The target was the chemotaxis protein CheW from a Syntrophomonadaceae bacterium: MTLSDTFNKDTQIVAFNLGTNLFGVDILTVQEIIKVLSITRVPKVGRSIEGVINLRGNVIPIFNLHKRFGITPTEDNNDHRIIVFYFDDIRAGIIVDAVAEVLKIDQDQIEDAGNIYNGIESDFIKGVGKVDDRLMLLLDFRKLFGLT

The starting design was a 73-residue minibinder: MKKRVLLVAFQRPNGDRVRIYRSREDGDLYVAYYPAGQDEDSPKEYYRLDDLPDDEPYEGGEFRLVPPEDEEQ

The site centered on a target loop running from Thr40 to Ser48, together with neighboring strand residues Ile49, Val59 and Pro61, and it extended to Ile90 and Phe145. The binder met this surface with a sheet and a long loop. All structures and effects described here came from a predictive model, and real binding may differ. Each design was made from the best one so far, the incumbent, and compared with it.

## Design 1: Y33F

Y33F removed the hydroxyl from a binder strand tyrosine that rested against the target's Lys44. Predicted affinity hardly moved, and the incumbent stayed. The phenylalanine kept Lys44 and also touched Pro43. Elsewhere, the binder's Leu49 reached the target's Val52, while its Ile20 and Val31 lost the target's Val42. The hydroxyl appeared dispensable at this stage.

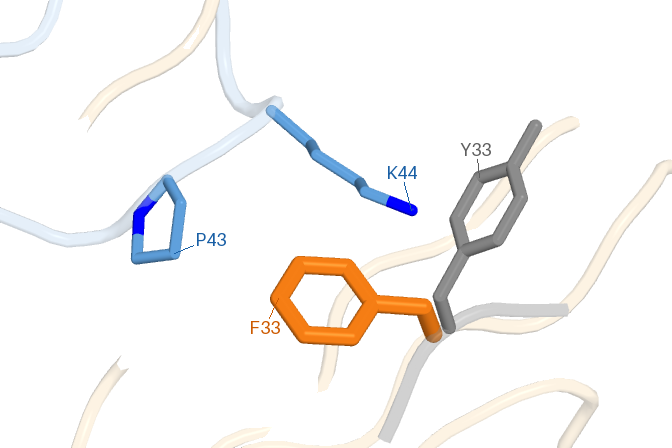
Y33F beside the target's Pro43 and Lys44, with the old side chain gray, the new one orange and target residues blue. Dashes in these pictures mark polar contacts in a single prediction; only those that persist from model to model count as bonds in the text.

## Design 2: Y33T

Y33T replaced the same ring over the target's Lys44 with a short, branched side chain. This design scored below the incumbent. The model could not place it reliably, perhaps because threonine was too short to cover the lysine's hydrocarbon stem as either ring had.

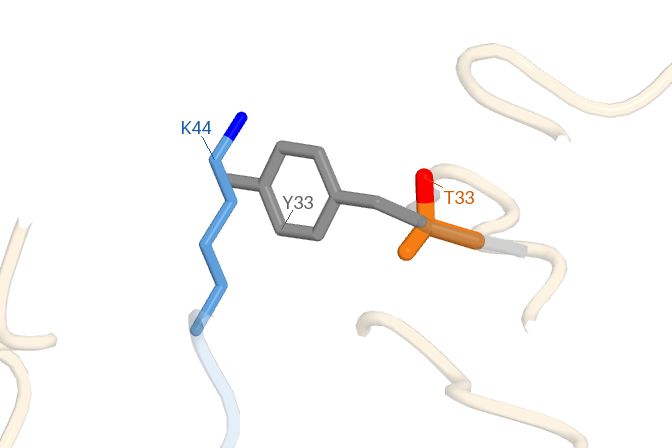
Y33T next to the target's Lys44.

## Design 3: Y33R

Y33R put a long, positively charged side chain at that Lys44 contact. It was predicted to bind worse, and its placement was uncertain. Repulsion from the target's lysine may have contributed, but the simplest reading of all three substitutions was that the position preferred an aromatic ring.

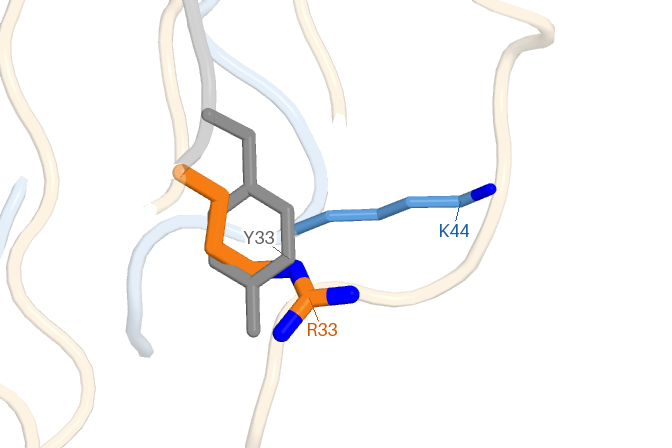
Y33R with the target's Lys44.

## Design 4: D54S

The binder's Asp54 sat in a loop with no consistent target partner, and D54S removed its charge. The design scored level with the incumbent and was set aside. Serine found no steady partner either, suggesting that this side chain contributed little.

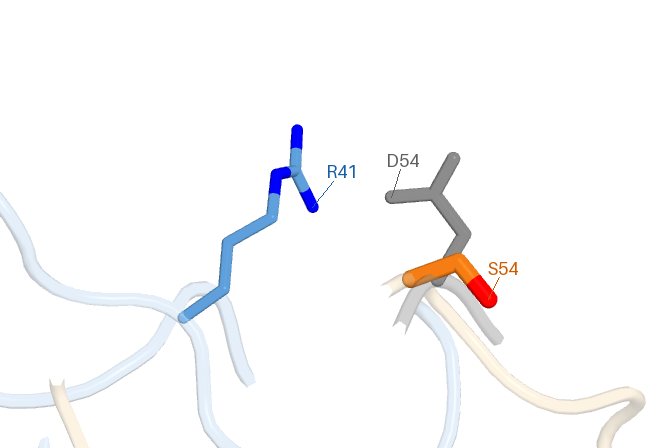
D54S and the target's Arg41.

## Design 5: F10Y, L52I, P53K, P68N

F10Y altered a binder strand residue nestled among the target's Val45, Ile49 and Pro61. In the binder's loop, L52I changed a contact with the target's Pro43, P53K replaced a proline that grazed it, and P68N changed one with no steady partner.

Predicted affinity decreased, and no dependable arrangement emerged. A hydroxyl in a nonpolar patch could have been costly, as could the flexibility from losing two prolines, but these effects could not be separated.

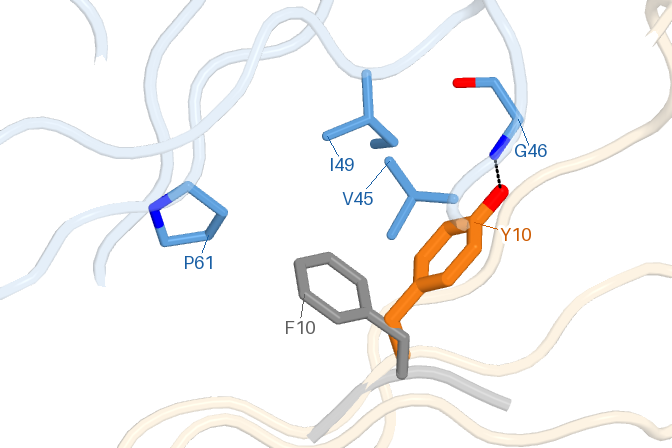
F10Y among the target's Val45, Gly46, Ile49 and Pro61.

## Design 6: D55Q

D55Q neutralized a binder loop aspartate that formed a salt bridge with the target's Arg41. Predicted binding was essentially unchanged, so the incumbent remained. The new residue hydrogen-bonded to Arg41 through its backbone. Either that compensated, or the salt bridge had been worth little, as is common where water competes.

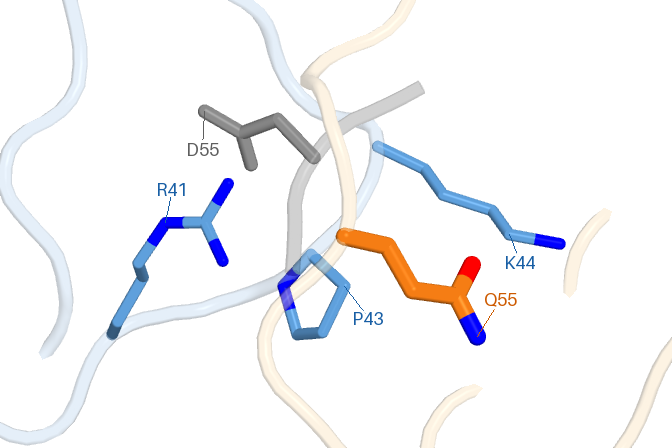
D55Q near the target's Arg41, Pro43 and Lys44.

## Design 7: V8Y, F10V, E45F, F63Y

V8Y enlarged the binder residue touching the target's Pro61, and F10V shrank the one against Val45, Ile49 and Pro61. E45F removed a salt bridge to the target's Lys44, while F63Y added a hydroxyl to a loop ring lying on the target's Lys44 and Val45.

The combination scored below the incumbent and could not be docked with confidence. Reshaping so much of the nonpolar surface may have spoiled the fit, though no single mutation could be blamed.

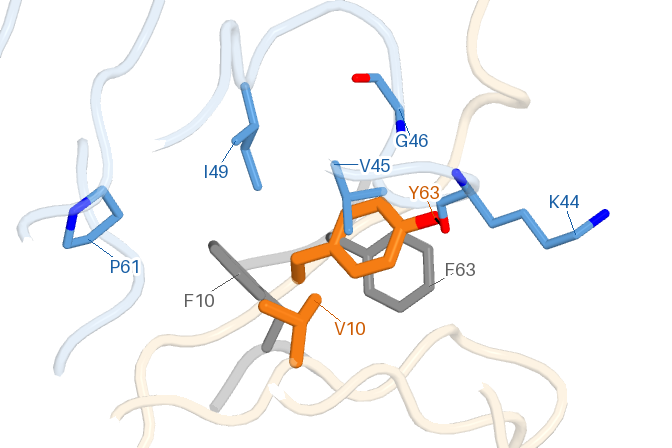
F63Y and F10V around the target's Lys44, Val45, Ile49 and Pro61.

## Design 8: E45D

E45D shortened the binder strand glutamate paired with the target's Lys44. The design scored about the same and was not kept. Aspartate preserved the salt bridge and lay against the lysine, so either acid seemed to serve. The binder's Asp54 also gained a salt bridge to the target's Arg41, and its Glu62 touched the target's Arg68, without evident benefit.

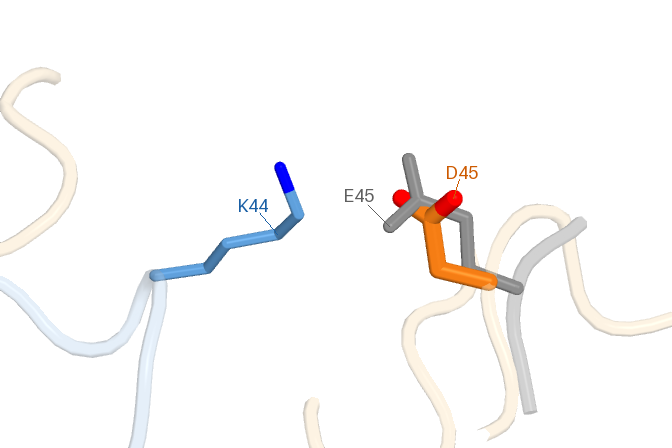
E45D beside the target's Lys44.

## Design 9: V8Q

V8Q swapped the binder's small strand valine, which leaned on the target's Pro61, for a longer polar residue. Predicted affinity fell, and the model lost confidence in the complex. Proline's ring offers an amide no hydrogen-bonding partner, so a compact nonpolar residue probably fitted better. That reading was also consistent with the earlier design containing V8Y.

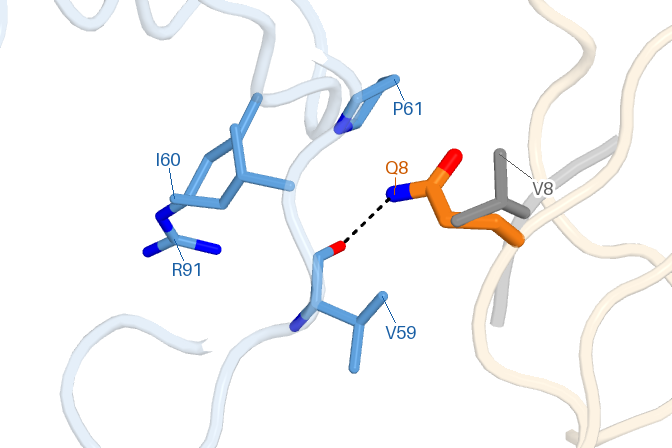
V8Q with the target's Val59, Ile60, Pro61 and Arg91.

## Design 10: R22A

R22A trimmed a binder strand arginine that only brushed the target's Gly57 and Val59. The result was predicted to bind worse, with no trustworthy placement. Such faint contacts did not explain the loss; the arginine may have supported the binder's own structure.

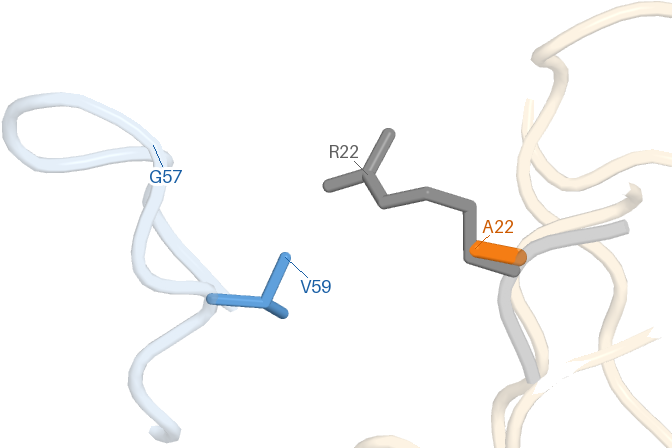
R22A near the target's Gly57 and Val59.

## Design 11: F63A

F63A cut the binder's loop phenylalanine, which lay on the target's Lys44 and Val45, down to a methyl group. Predicted affinity increased greatly, and this design became the incumbent.

Alanine still touched the target's Val45 and now formed a backbone-to-backbone hydrogen bond with it. The binder's Arg12 and Tyr33 gained hydrogen bonds to the target backbone at Lys44 and Pro43, respectively. Its Tyr58 reached the target's Val45, although its Val31 loosened from Val42. The bulky ring had probably held the two loops apart, an obstacle that the earlier tyrosine would have preserved.

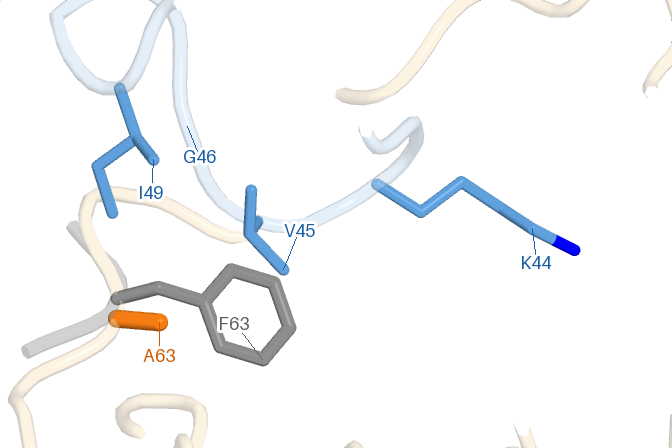
F63A against the target's Lys44, Val45, Gly46 and Ile49.

## Design 12: E56D

E56D shortened a binder loop glutamate that had paired with the target's Lys44 at the start but had no steady partner in the new incumbent. It made no appreciable difference to predicted affinity and was not adopted. Aspartate touched Lys44, and the binder's Leu49 reached the target's Val42, but these additions apparently counted for little.

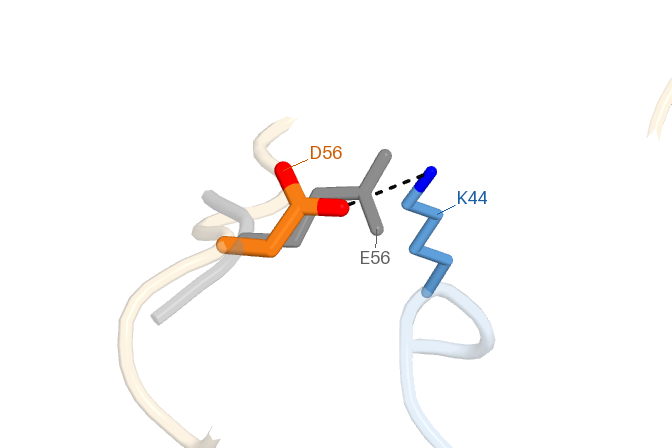
E56D alongside the target's Lys44.

## Design 13: F10Y, R12E, I20V, E56K

F10Y again added a hydroxyl by the target's Val45, Ile49 and Pro61. R12E reversed the charge of the binder strand arginine bonded to the Lys44 backbone, I20V shortened a contact with the target's Val42, and E56K made an unpartnered acid basic.

This design scored far below the incumbent, and its position on the target was unresolved. Glutamate could not donate arginine's hydrogen bond, and the new lysine may have repelled the target's Lys44, but neither change was tested alone.

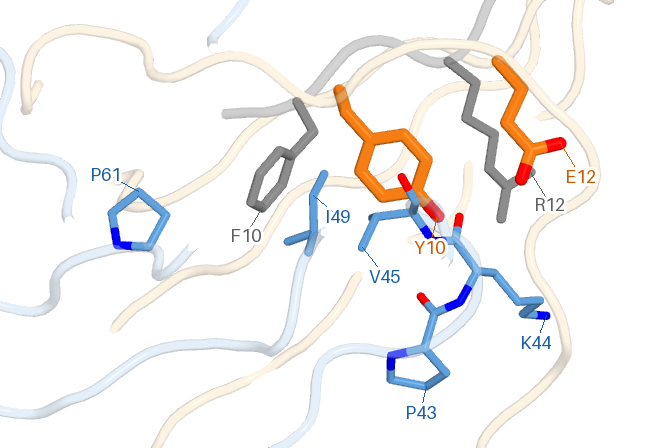
F10Y and R12E overlaid on the incumbent's pose, with the target's Pro43, Lys44, Val45, Ile49 and Pro61.

## Design 14: L7K, E56D, E62D, P67N

L7K changed a binder strand leucine touching the target's Val59, and E56D again shortened the unpartnered glutamate. E62D shortened a loop acid that contacted the target's Gly46, Ser48 and Arg68 and hydrogen-bonded to Arg47 and Ser48. P67N replaced a loop proline resting on the target's Ile90.

The design was predicted to bind better, and all four mutations passed into the new incumbent.

Asp62 kept the hydrogen bonds and formed a salt bridge with the target's Arg68. Asn67 held on to Ile90 while bonding to the target's Asp88 backbone, and Lys7 still touched Val59, presumably through its hydrocarbon stem. Asp56 met the target's Pro43 and bonded to the Lys44 backbone, while the binder's Leu49 gained Val42. Adding polar links while retaining packing plausibly helped. E56D alone had been neutral, so the gain probably needed at least one of the others.

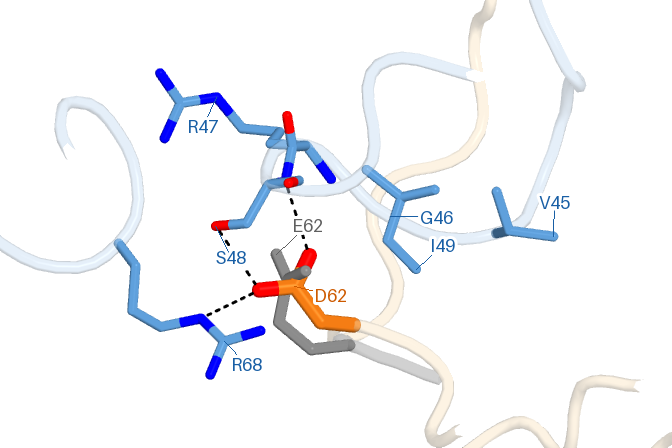
E62D beside the target's Gly46, Arg47, Ser48 and Arg68.

## Design 15: G61E

G61E added an acidic side chain to a binder loop glycine that skimmed the target's Val45 and Gly46. Predicted affinity held steady, and the incumbent was retained. Glutamate made equally slight contact, suggesting that it pointed toward solvent.

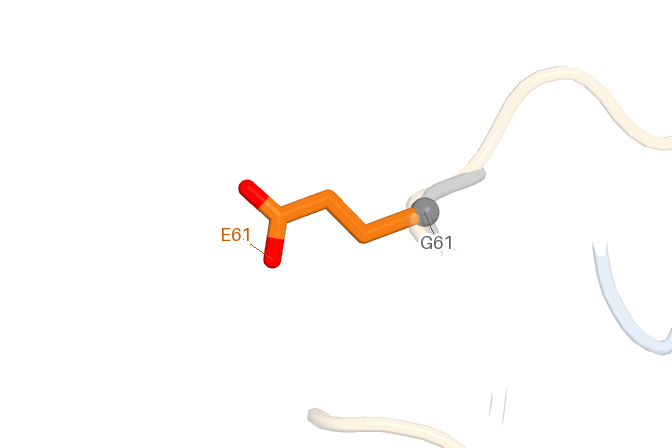
G61E, with no target residue close enough to be drawn.

## Design 16: F10Y, R12E, V31E, R64E

F10Y and R12E again altered the binder's contacts with the target's Val45, Ile49 and Pro61 patch and with Lys44. V31E charged a strand valine at the fringe of the target's Val42, and R64E reversed a loop arginine lying against the target's Gly146.

Predicted affinity decreased sharply, and the model found no convincing complex. Both large losses shared F10Y and R12E, which cast suspicion on that pair without isolating either.

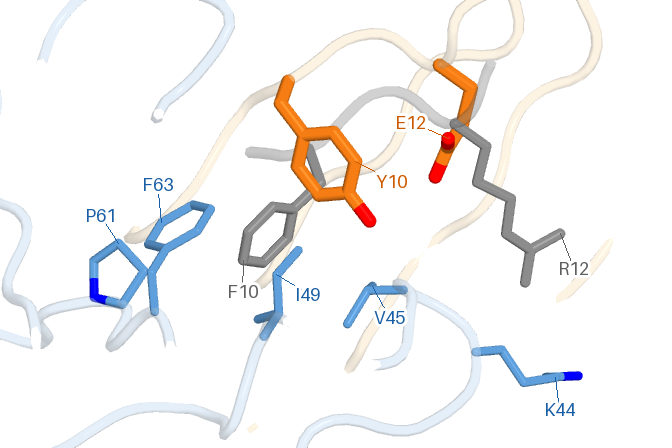
F10Y and R12E superimposed on the incumbent's pose, with the target's Lys44, Val45, Ile49, Pro61 and Phe63.

## What the target wants

The best design overall was design 14, carrying L7K, E56D, E62D, F63A and P67N: MKKRVLKVAFQRPNGDRVRIYRSREDGDLYVAYYPAGQDEDSPKEYYRLDDLPDDDPYEGGDARLVNPEDEEQ

It scored far above the start, with a confidently modelled interface.

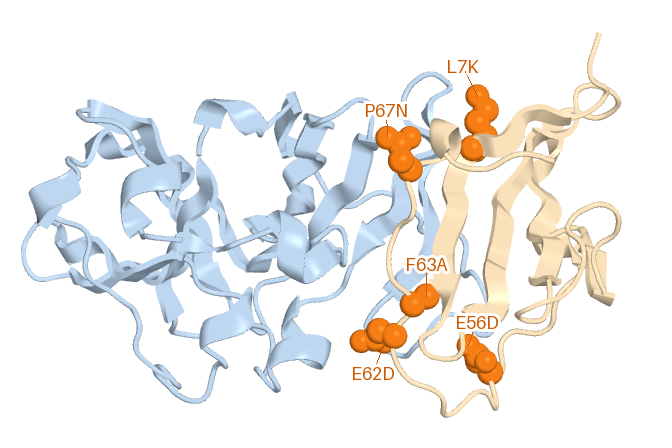
The final complex, with the target pale blue, the binder pale orange and side chains that differ from the start as orange spheres.

The predictions favored a close approach to the target's loop from Pro43 to Ser48. The clearest preference was for a small residue at binder position 63, which apparently let Ala63, Arg12 and Tyr33 bond to that loop's backbone. They also favored an aromatic ring at binder position 33 and, less firmly, aspartate at 62 facing the target's Ser48 and Arg68, and asparagine at 67 by its Asp88.

Nonpolar packing completed the modelled interface. The binder's Val8 and Phe10 covered the patch around the target's Pro61, and its never-mutated Leu65 touched Pro61, Phe63 and Phe145 on the target. The binder's Arg22, which ultimately hydrogen-bonded to the target's Asn54, was worth keeping, whereas positions 54, 55 and 61 tolerated the changes tried.

The predictions argued against bulk at binder position 63, glutamine at 8, threonine or arginine at 33, and alanine at 22. Replacing Phe10 or Arg12 also looked risky, although that evidence came only from combined mutations.